Side-chain changes in a nanobody directed at a metal-sulfur cluster biosynthetic enzyme

The target sequence came from a metal-sulfur cluster biosynthetic enzyme of Actinomycetota: MSTTSMSIEEEIRTAAGSVPDPEIRKTMAQLGMIDEVELREGGNAIIRYHLTSPLCPSPFAISIGKEIRRRVELVEGVTRATVEIRDHFIAKDIAAKVNEVEIAKDAPPWL

The starting binder was a nanobody of 119 residues: QVQLVESGGGLVQAGGSLRLSCAASGIVSSLSAVGWYRQAPGKERELVAGIDLDSGLTYYADSVKGRFTISRDNAKNTVYLQMNSLKPEDTAVYYCAAQNRYSPHYLYWGQGTQVTVSS

The two are predicted to dock like this:
């Protein structure tokens, strides 16, 4: 049943890390911006990320967070992804906006 | 494209107040947020207050919460930091920083203004 390739948590981290930063032209993994990955009971994934500055524009931070959720929710075994942005001056408001929407699995890759 | 000029720093006795100003000129519509940072000698620069220009949401570091107030005057393109109940620990160079809306990894910085709180 288990494969020799990756655990579910490793698949989640790879999915989250694959999200590109369109300005820098590198992925979140290449930039070292995925901080924590957690898989909880019921397939609930939590991903913590950061950006380059606590003042990064909220629409940009929200866009990155939503794309992380979309890709992580495509991982087999994940039922819902939530994200938390670290070290942002309005982190709670960003998290609320990112996590309040439902992400369809076959939705376009961008918002 | 944006220039920031801080003013209002100086020497004040503990318990006193100062009001810092950050005047922005240039393409100010490109700004999404303004923050006040401070840097004491031998320490890293830290964000002490911020305001999101779109939502009006504000932020304060725990060390200044309840004593400092950030506000803005859009007609003058100016953001203020009202600093009350000043402590010697607040002694630092204070920098205004403004976030470019369209370049998420770029901040404009002012030259800094010295605040010195004597005991």
């Amino acid at each position: 049943m288990s494969t020799t390739s990756m655990s579910i948590e490793e698949e989640i981290r790879t999915a989250a890390g694959s999200v590109p930063d369109p300005e820098i032209r590198k992925t979140m993994a290449q930039l070292g911006m995925i901080d924590e990955v957690e898989l909880r009971e019921g397939g609930n994934a939590i991903i913590r990320y950061h950006l380059t500055s606590p003042l990064c524009p909220s629409p940009f931070a929200i866009s990155i967070g939503k794309e992380i959720r979309r890709r992580v929710e495509l991982v087999e075994g994940v039922t819902r992804a939530t994200v938390e942005i670290r070290d942002h001056f309005i982190a709670k408001d960003i998290a609320a906006k990112v996590n309040e929407v439902e992400i369809a699995k076959d939705a376009p890759p961008w918002l | 494209q944006v220039q920031l000029v801080e003013s209002g720093g100086g020497l004040v006795q503990a318990g006193g107040s100062l009001r810092l100003s950050c005047a922005a000129s240039g393409i100010v519509s490109s700004l999404s947020a303004v923050g006040w940072y401070r840097q004491a000698p031998g320490k890293e620069r830290e964000l002490v207050a911020g305001i999101d220009l779109d939502s009006g949401l504000t932020y304060y570091a725990d060390s200044v919460k309840g004593r400092f107030t950030i506000s803005r005057d859009n007609a003058k393109n100016t953001v203020y930091l009202q600093m009350n109940s000043l402590k010697p620990e607040d002694t630092a160079v204070y920098y205004c920083a403004a976030q470019n809306r369209y370049s998420p990894h770029y901040l404009y910085w002012g030259q800094g203004t010295q605040v010195t709180v004597s005991s």

The site lay mostly on target loops, spanning D21 to I24, L51 to P57, and F89 and I90, with helical F60 and D93 alongside. The binder's CDR3 faced the first two stretches, CDR1 and CDR2 met target F89, and framework residues rested on target L55. Numbering is sequential along each chain. All structures and binding outcomes were computed, and none was measured. Each round altered the best design so far, called the reference.

The first round made Y102W+L107R in CDR3, where Y102 grazed target E23 and L107 packed against target L55. The variant was predicted to be a poorer binder. R107 hydrogen-bonded to target S53 and W102 brushed target F60. New hydrogen bonds from binder S103 and the H105 backbone to target E23 evidently did not compensate, perhaps for the lost leucine packing.

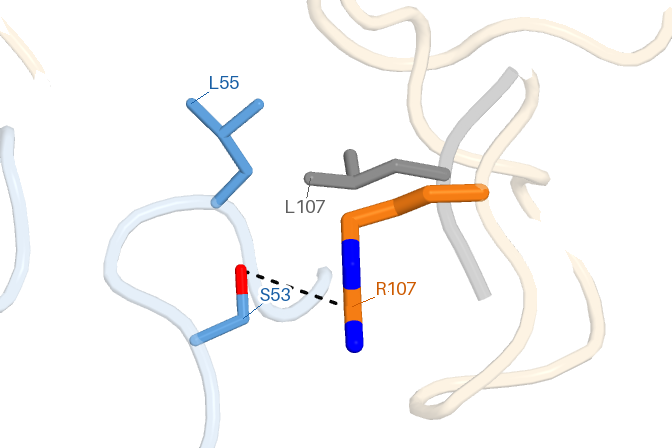
L107R beside target S53 and L55, with the old side chain gray, the new one orange and target residues blue. Each close-up shows one of several predicted models, with close polar atoms joined by dashes; only those that persist from model to model count as bonds in the text.

D52Y+L57I altered CDR2, where D52 lay against target F89 and I90, and L57 against target I90 and D93. The complex was expected to form far less readily. No reliable binding pose emerged; a large ring at position 52 may have crowded the target surface.

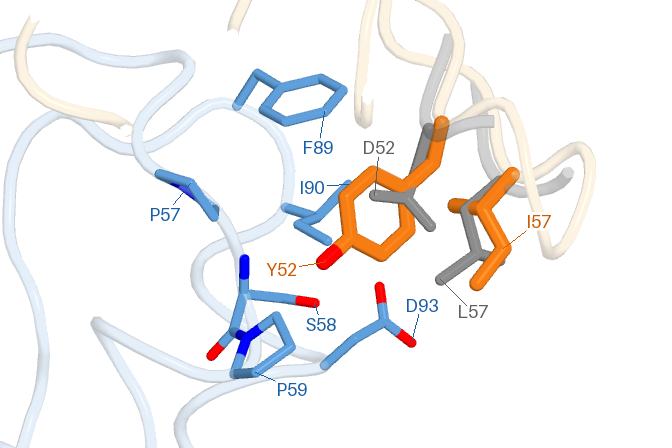
D52Y+L57I laid onto the reference pose, near target F89, I90 and D93.

D52K+R101V replaced the same aspartate along with R101, which skimmed target P57. Predicted binding was greatly reduced, and the variant could not be placed with confidence. Both replacements for D52 were longer, suggesting limited room, although neither was tested alone.

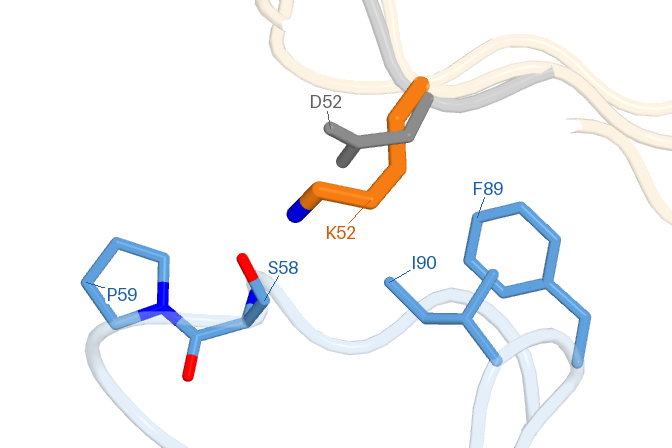
D52K laid onto the reference pose, near target F89 and I90.

In P104M+L107E, the outgoing proline touched target E23, P57 and F60, and the leucine target L55. Incorporating the pair raised predicted affinity, and it became the reference. M104 packed against target D21, P22, L51, F60 and I64, while its backbone hydrogen-bonded to target E23 and T52. E107 bonded to target S53, and binder S103 to target E23. Methionine plausibly reached a hydrophobic recess beyond proline's grasp while freeing a backbone amide, though the credit could not be divided between the changes.

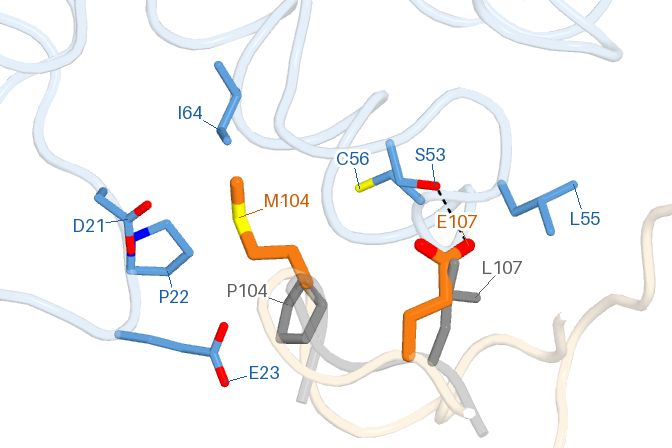
P104M+L107E among target D21, P22, E23, S53, L55, C56 and I64.

S103T+H105R addressed the serine bonded to target E23 and a histidine that bonded to target D21 and packed against target E23 and T52. The modelled complex was much less stable. With no dependable pose, the contacts offered no explanation.

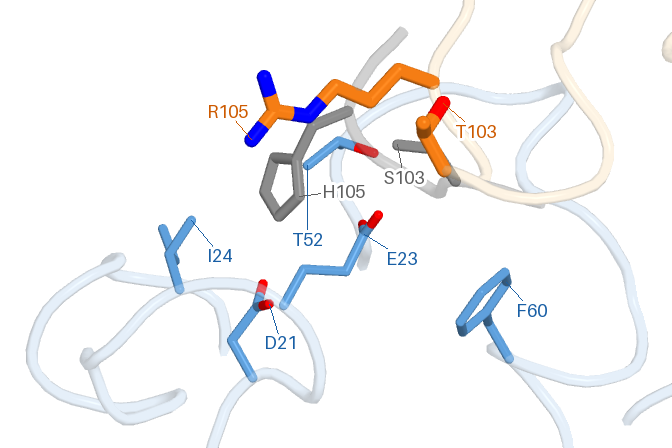
S103T+H105R laid onto the reference pose, near target D21, E23, I24 and T52.

I51L+H105R paired the same histidine replacement with a change at binder I51, which only grazed target F89. Relative to the reference, this binder showed a gain in predicted affinity, and both changes were retained. R105 formed salt bridges with target D21 and E23 and packed against target I24 and T52, while binder L51 remained peripheral. A positive charge beside these carboxylates was the likely benefit, and arginine alone could not account for the preceding result.

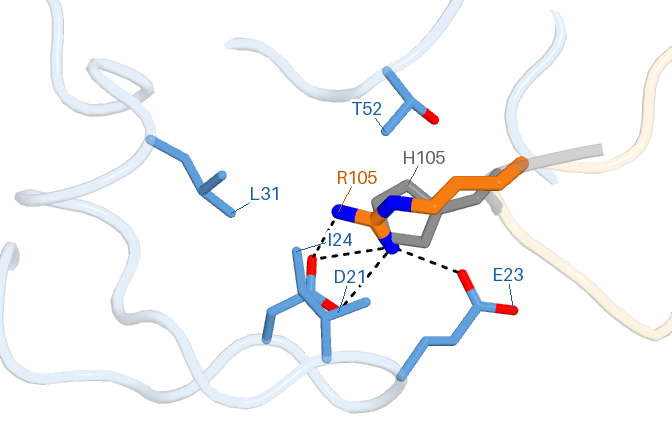
H105R among target D21, E23, I24, L31 and T52.

S55T+S103T combined a change at binder S55, which had no persistent target contact, with another at the serine bonded to target E23. The variant behaved as a severely compromised binder in the prediction. No convincing pose was found, leaving the effect of either added methyl group unclear.

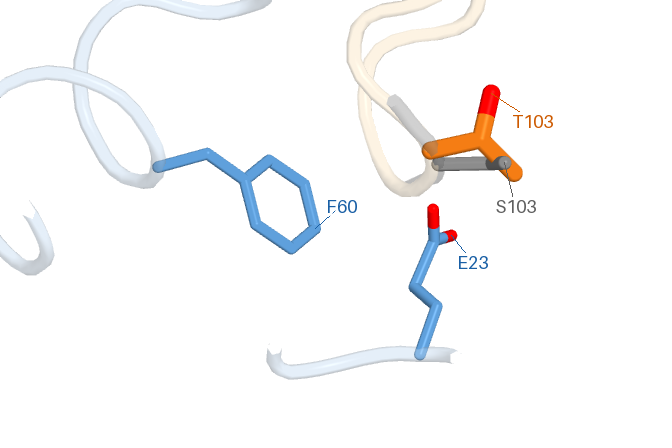
S103T laid onto the reference pose, near target E23 and F60.

G56D+S103T again replaced that serine, now alongside binder G56, which made no steady contact. The complex was predicted to form much less readily, and its pose was unresolved. Losing glycine may have strained the CDR2 turn, but threonine's part remained unknown.

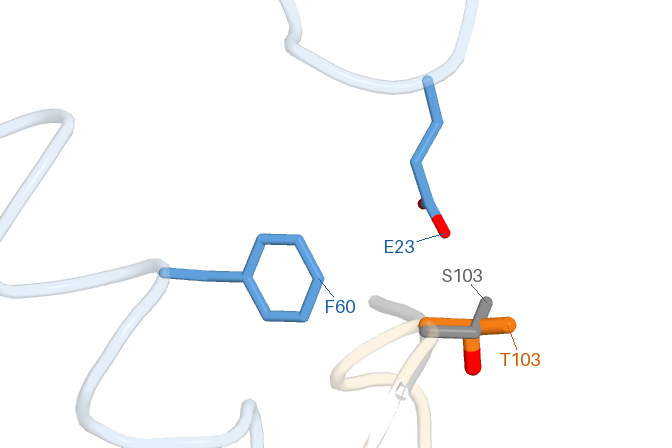
S103T from G56D+S103T, laid onto the reference pose near target E23 and F60.

Y102V+M104K exchanged a tyrosine that brushed target E23 and F60, and the methionine lodged among target P22, L51, C56, F60 and I64. With these changes, computed binding fell sharply and no trustworthy pose remained. Burying lysine's charge among nonpolar residues would probably have been costly.

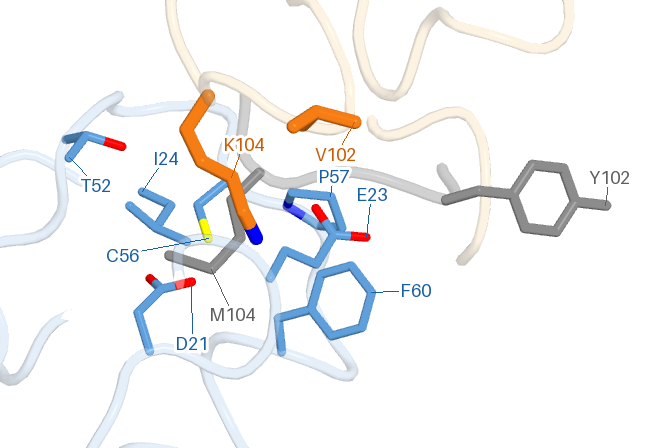
Y102V+M104K near target D21, E23, T52, C56, P57 and F60.

Y59M+M104D replaced that methionine together with Y59, which rested on target F89. Incorporating them cut predicted affinity heavily, again without a credible pose. With both charges faring badly at position 104, the recess appeared to prefer a nonpolar occupant, although the loss of Y59 may also have mattered.

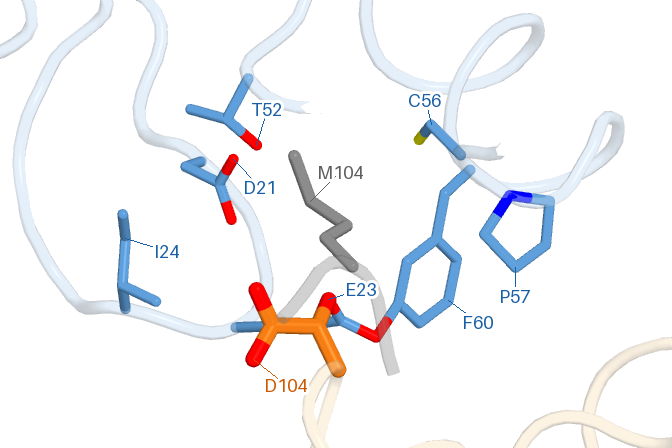
M104D near target D21, E23, T52, C56, P57 and F60.

S103T+Y106G revisited the serine bonded to target E23, this time with Y106, which had no lasting target contact. The complex was predicted to be more stable, and this variant became the reference. T103 kept the hydrogen bond, G106 stayed out of contact, and binder L47 lost its packing on target L55. These contacts did not explain the gain. Glycine may have let CDR3 accommodate a threonine that had fared badly in every earlier pairing.

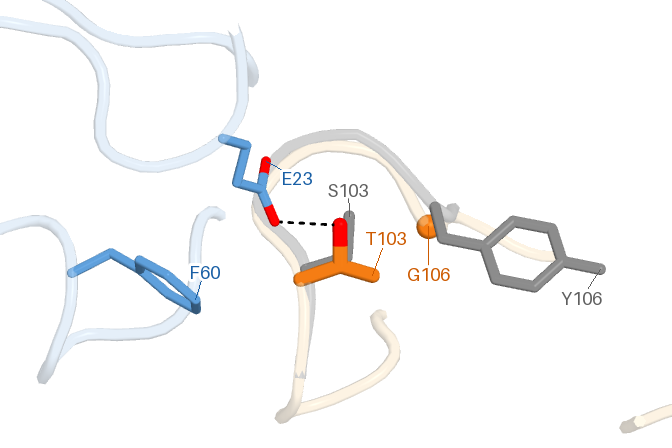
S103T+Y106G with target E23 and F60.

G35L+N100S changed residues that only skimmed the target, G35 at target L55 and N100 at target P57. Against the reference, the binder showed a large loss of predicted affinity. L35 packed against target L55 and F89, but binder A33 lost target L55, and S100 remained marginal. The added bulk may have displaced existing packing.

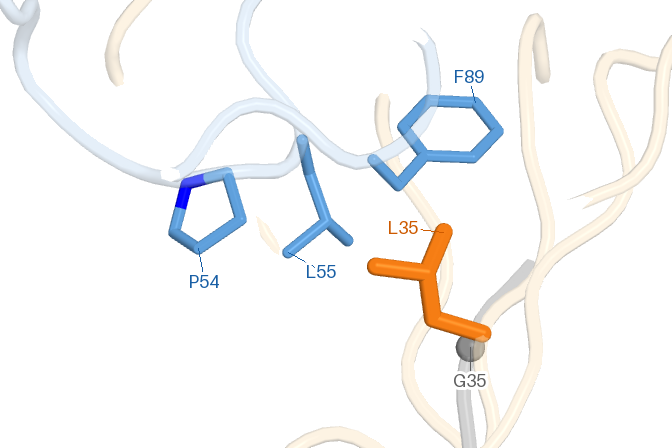
G35L beside target P54, L55 and F89.

L57Y+R105K replaced the leucine against target I90 and D93 and the arginine bridging target D21 and E23. The variant was modelled as a far weaker binder. Y57 retained only target I90, K105 only target I24, and binder M104 lost its backbone bond and packing with target T52. The missing salt bridges suggested that charge alone could not replace arginine's reach and broad guanidinium group.

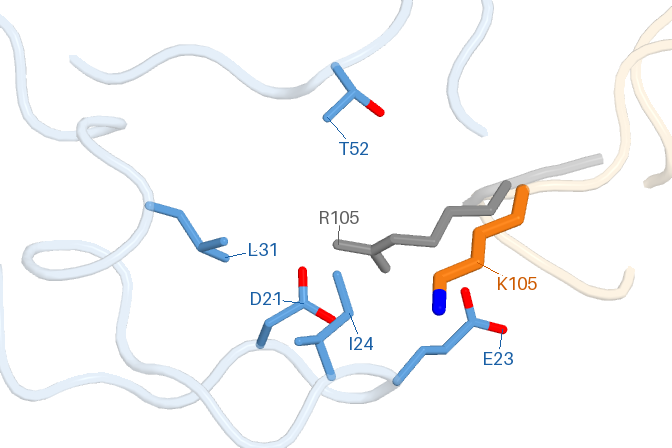
R105K among target D21, E23, I24, L31 and T52.

R101Q+R105T removed both the bridging arginine and R101, which lightly touched target P57 and F60. The complex was expected to form far less readily. Q101 kept those light contacts, whereas T105 packed only against target T52. Short and neutral, threonine presumably left the acidic loop without a charged partner.

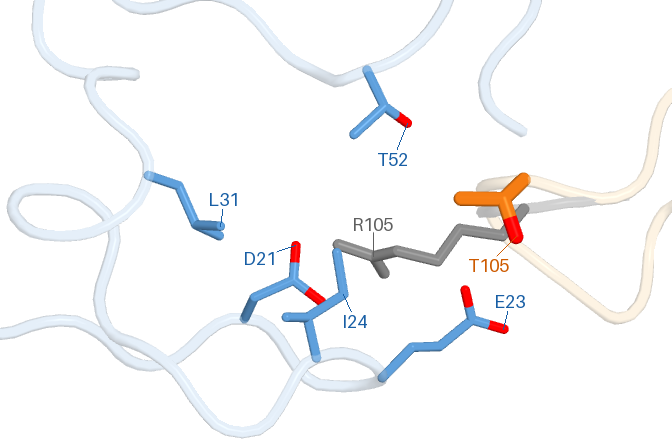
R105T among target D21, E23, I24, L31 and T52.

L51M+M104F altered binder L51, at the fringe of target F89, and the methionine in the recess. Predicted binding was much reduced. M51 stayed peripheral, and F104 kept the hydrophobic neighbors but lost both packing and the backbone bond with target T52. A rigid ring probably fitted less well than a flexible chain, so hydrophobicity alone seemed insufficient.

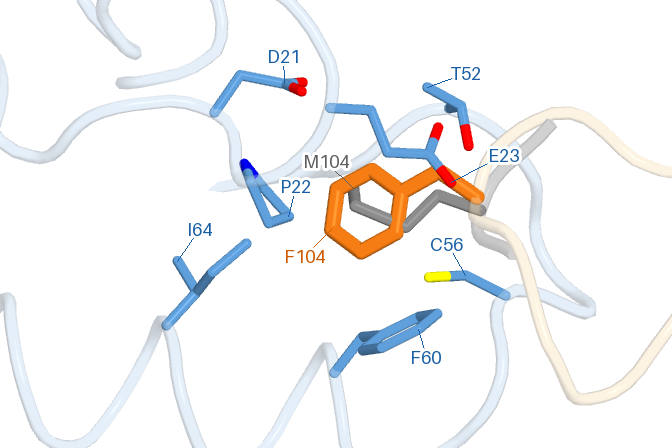
M104F among target D21, P22, E23, T52, C56, F60 and I64.

Y59E+R105G replaced the tyrosine on target F89 and the arginine paired with target D21 and E23. Incorporating these changes lowered computed affinity steeply. E59 still met target F89, but G105 hardly touched target E23 and T52. Added framework packing on target P54 and L55 apparently could not offset the lost salt bridges.

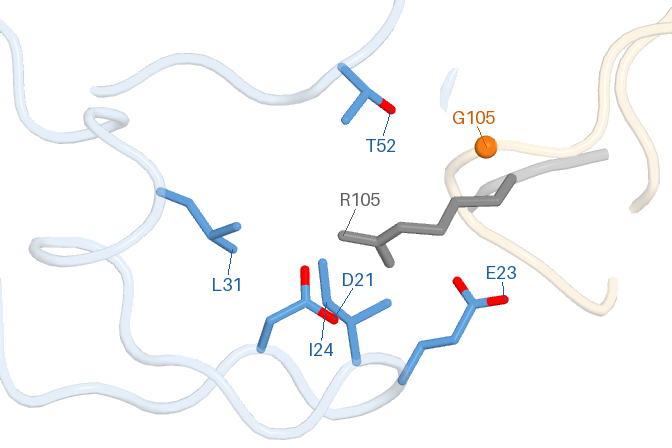
R105G among target D21, E23, I24, L31 and T52.

A33F+Y102P changed the alanine against target L55 and F89 and the tyrosine grazing target E23 and F60. The modelled complex was far less stable and had no reliable pose. Phenylalanine may have overfilled a tight space, or proline may have distorted CDR3.

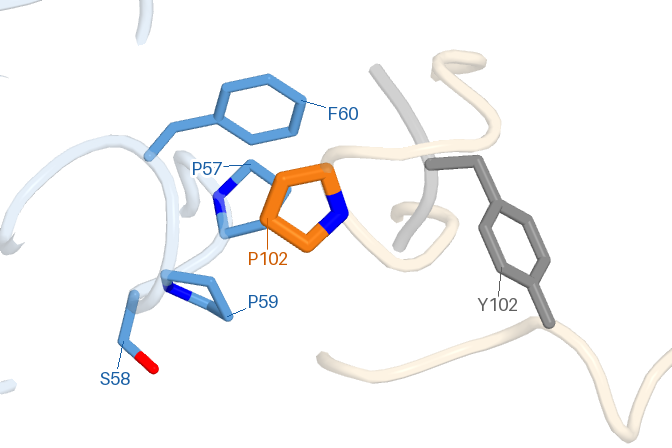
Y102P laid onto the reference pose, near target P57, S58, P59 and F60.

The best design overall carried I51L+S103T+P104M+H105R+Y106G+L107E. It was predicted to bind far better than the starting nanobody, with a confidently modelled interface.

Its sequence was: QVQLVESGGGLVQAGGSLRLSCAASGIVSSLSAVGWYRQAPGKERELVAGLDLDSGLTYYADSVKGRFTISRDNAKNTVYLQMNSLKPEDTAVYYCAAQNRYTMRGEYWGQGTQVTVSS

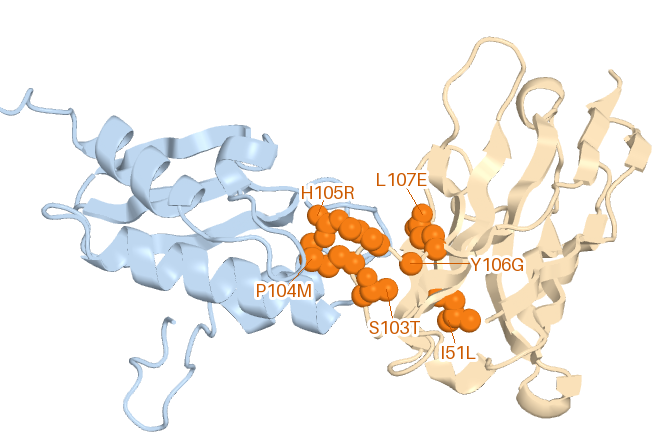
The final complex, with the target pale blue, the binder pale orange and side chains differing from the start as orange spheres.

Taken together, the predictions favored an interface centered on binder positions 104 and 105. Position 104 suited a flexible, nonpolar methionine among target P22, L51, C56, F60 and I64, with its backbone bonded to target E23 and T52. Position 105 suited arginine, bridging target D21 and E23. Around them, binder T103 bonded to target E23, in a loop that also carried G106, and binder E107 bonded to target S53. Supporting packing came from a small A33 on target L55 and F89, Q99 on target L55 and P57, D52 and Y59 on target F89, and L57 on target I90 and D93.

The predictions argued against a charge or an aromatic ring at binder position 104, against lysine, threonine or glycine at 105, and against added bulk at 33, 35 and 52. Because every change came with a partner, these preferences remained inferences, and they could depend on the surrounding sequence, as S103T and H105R each did.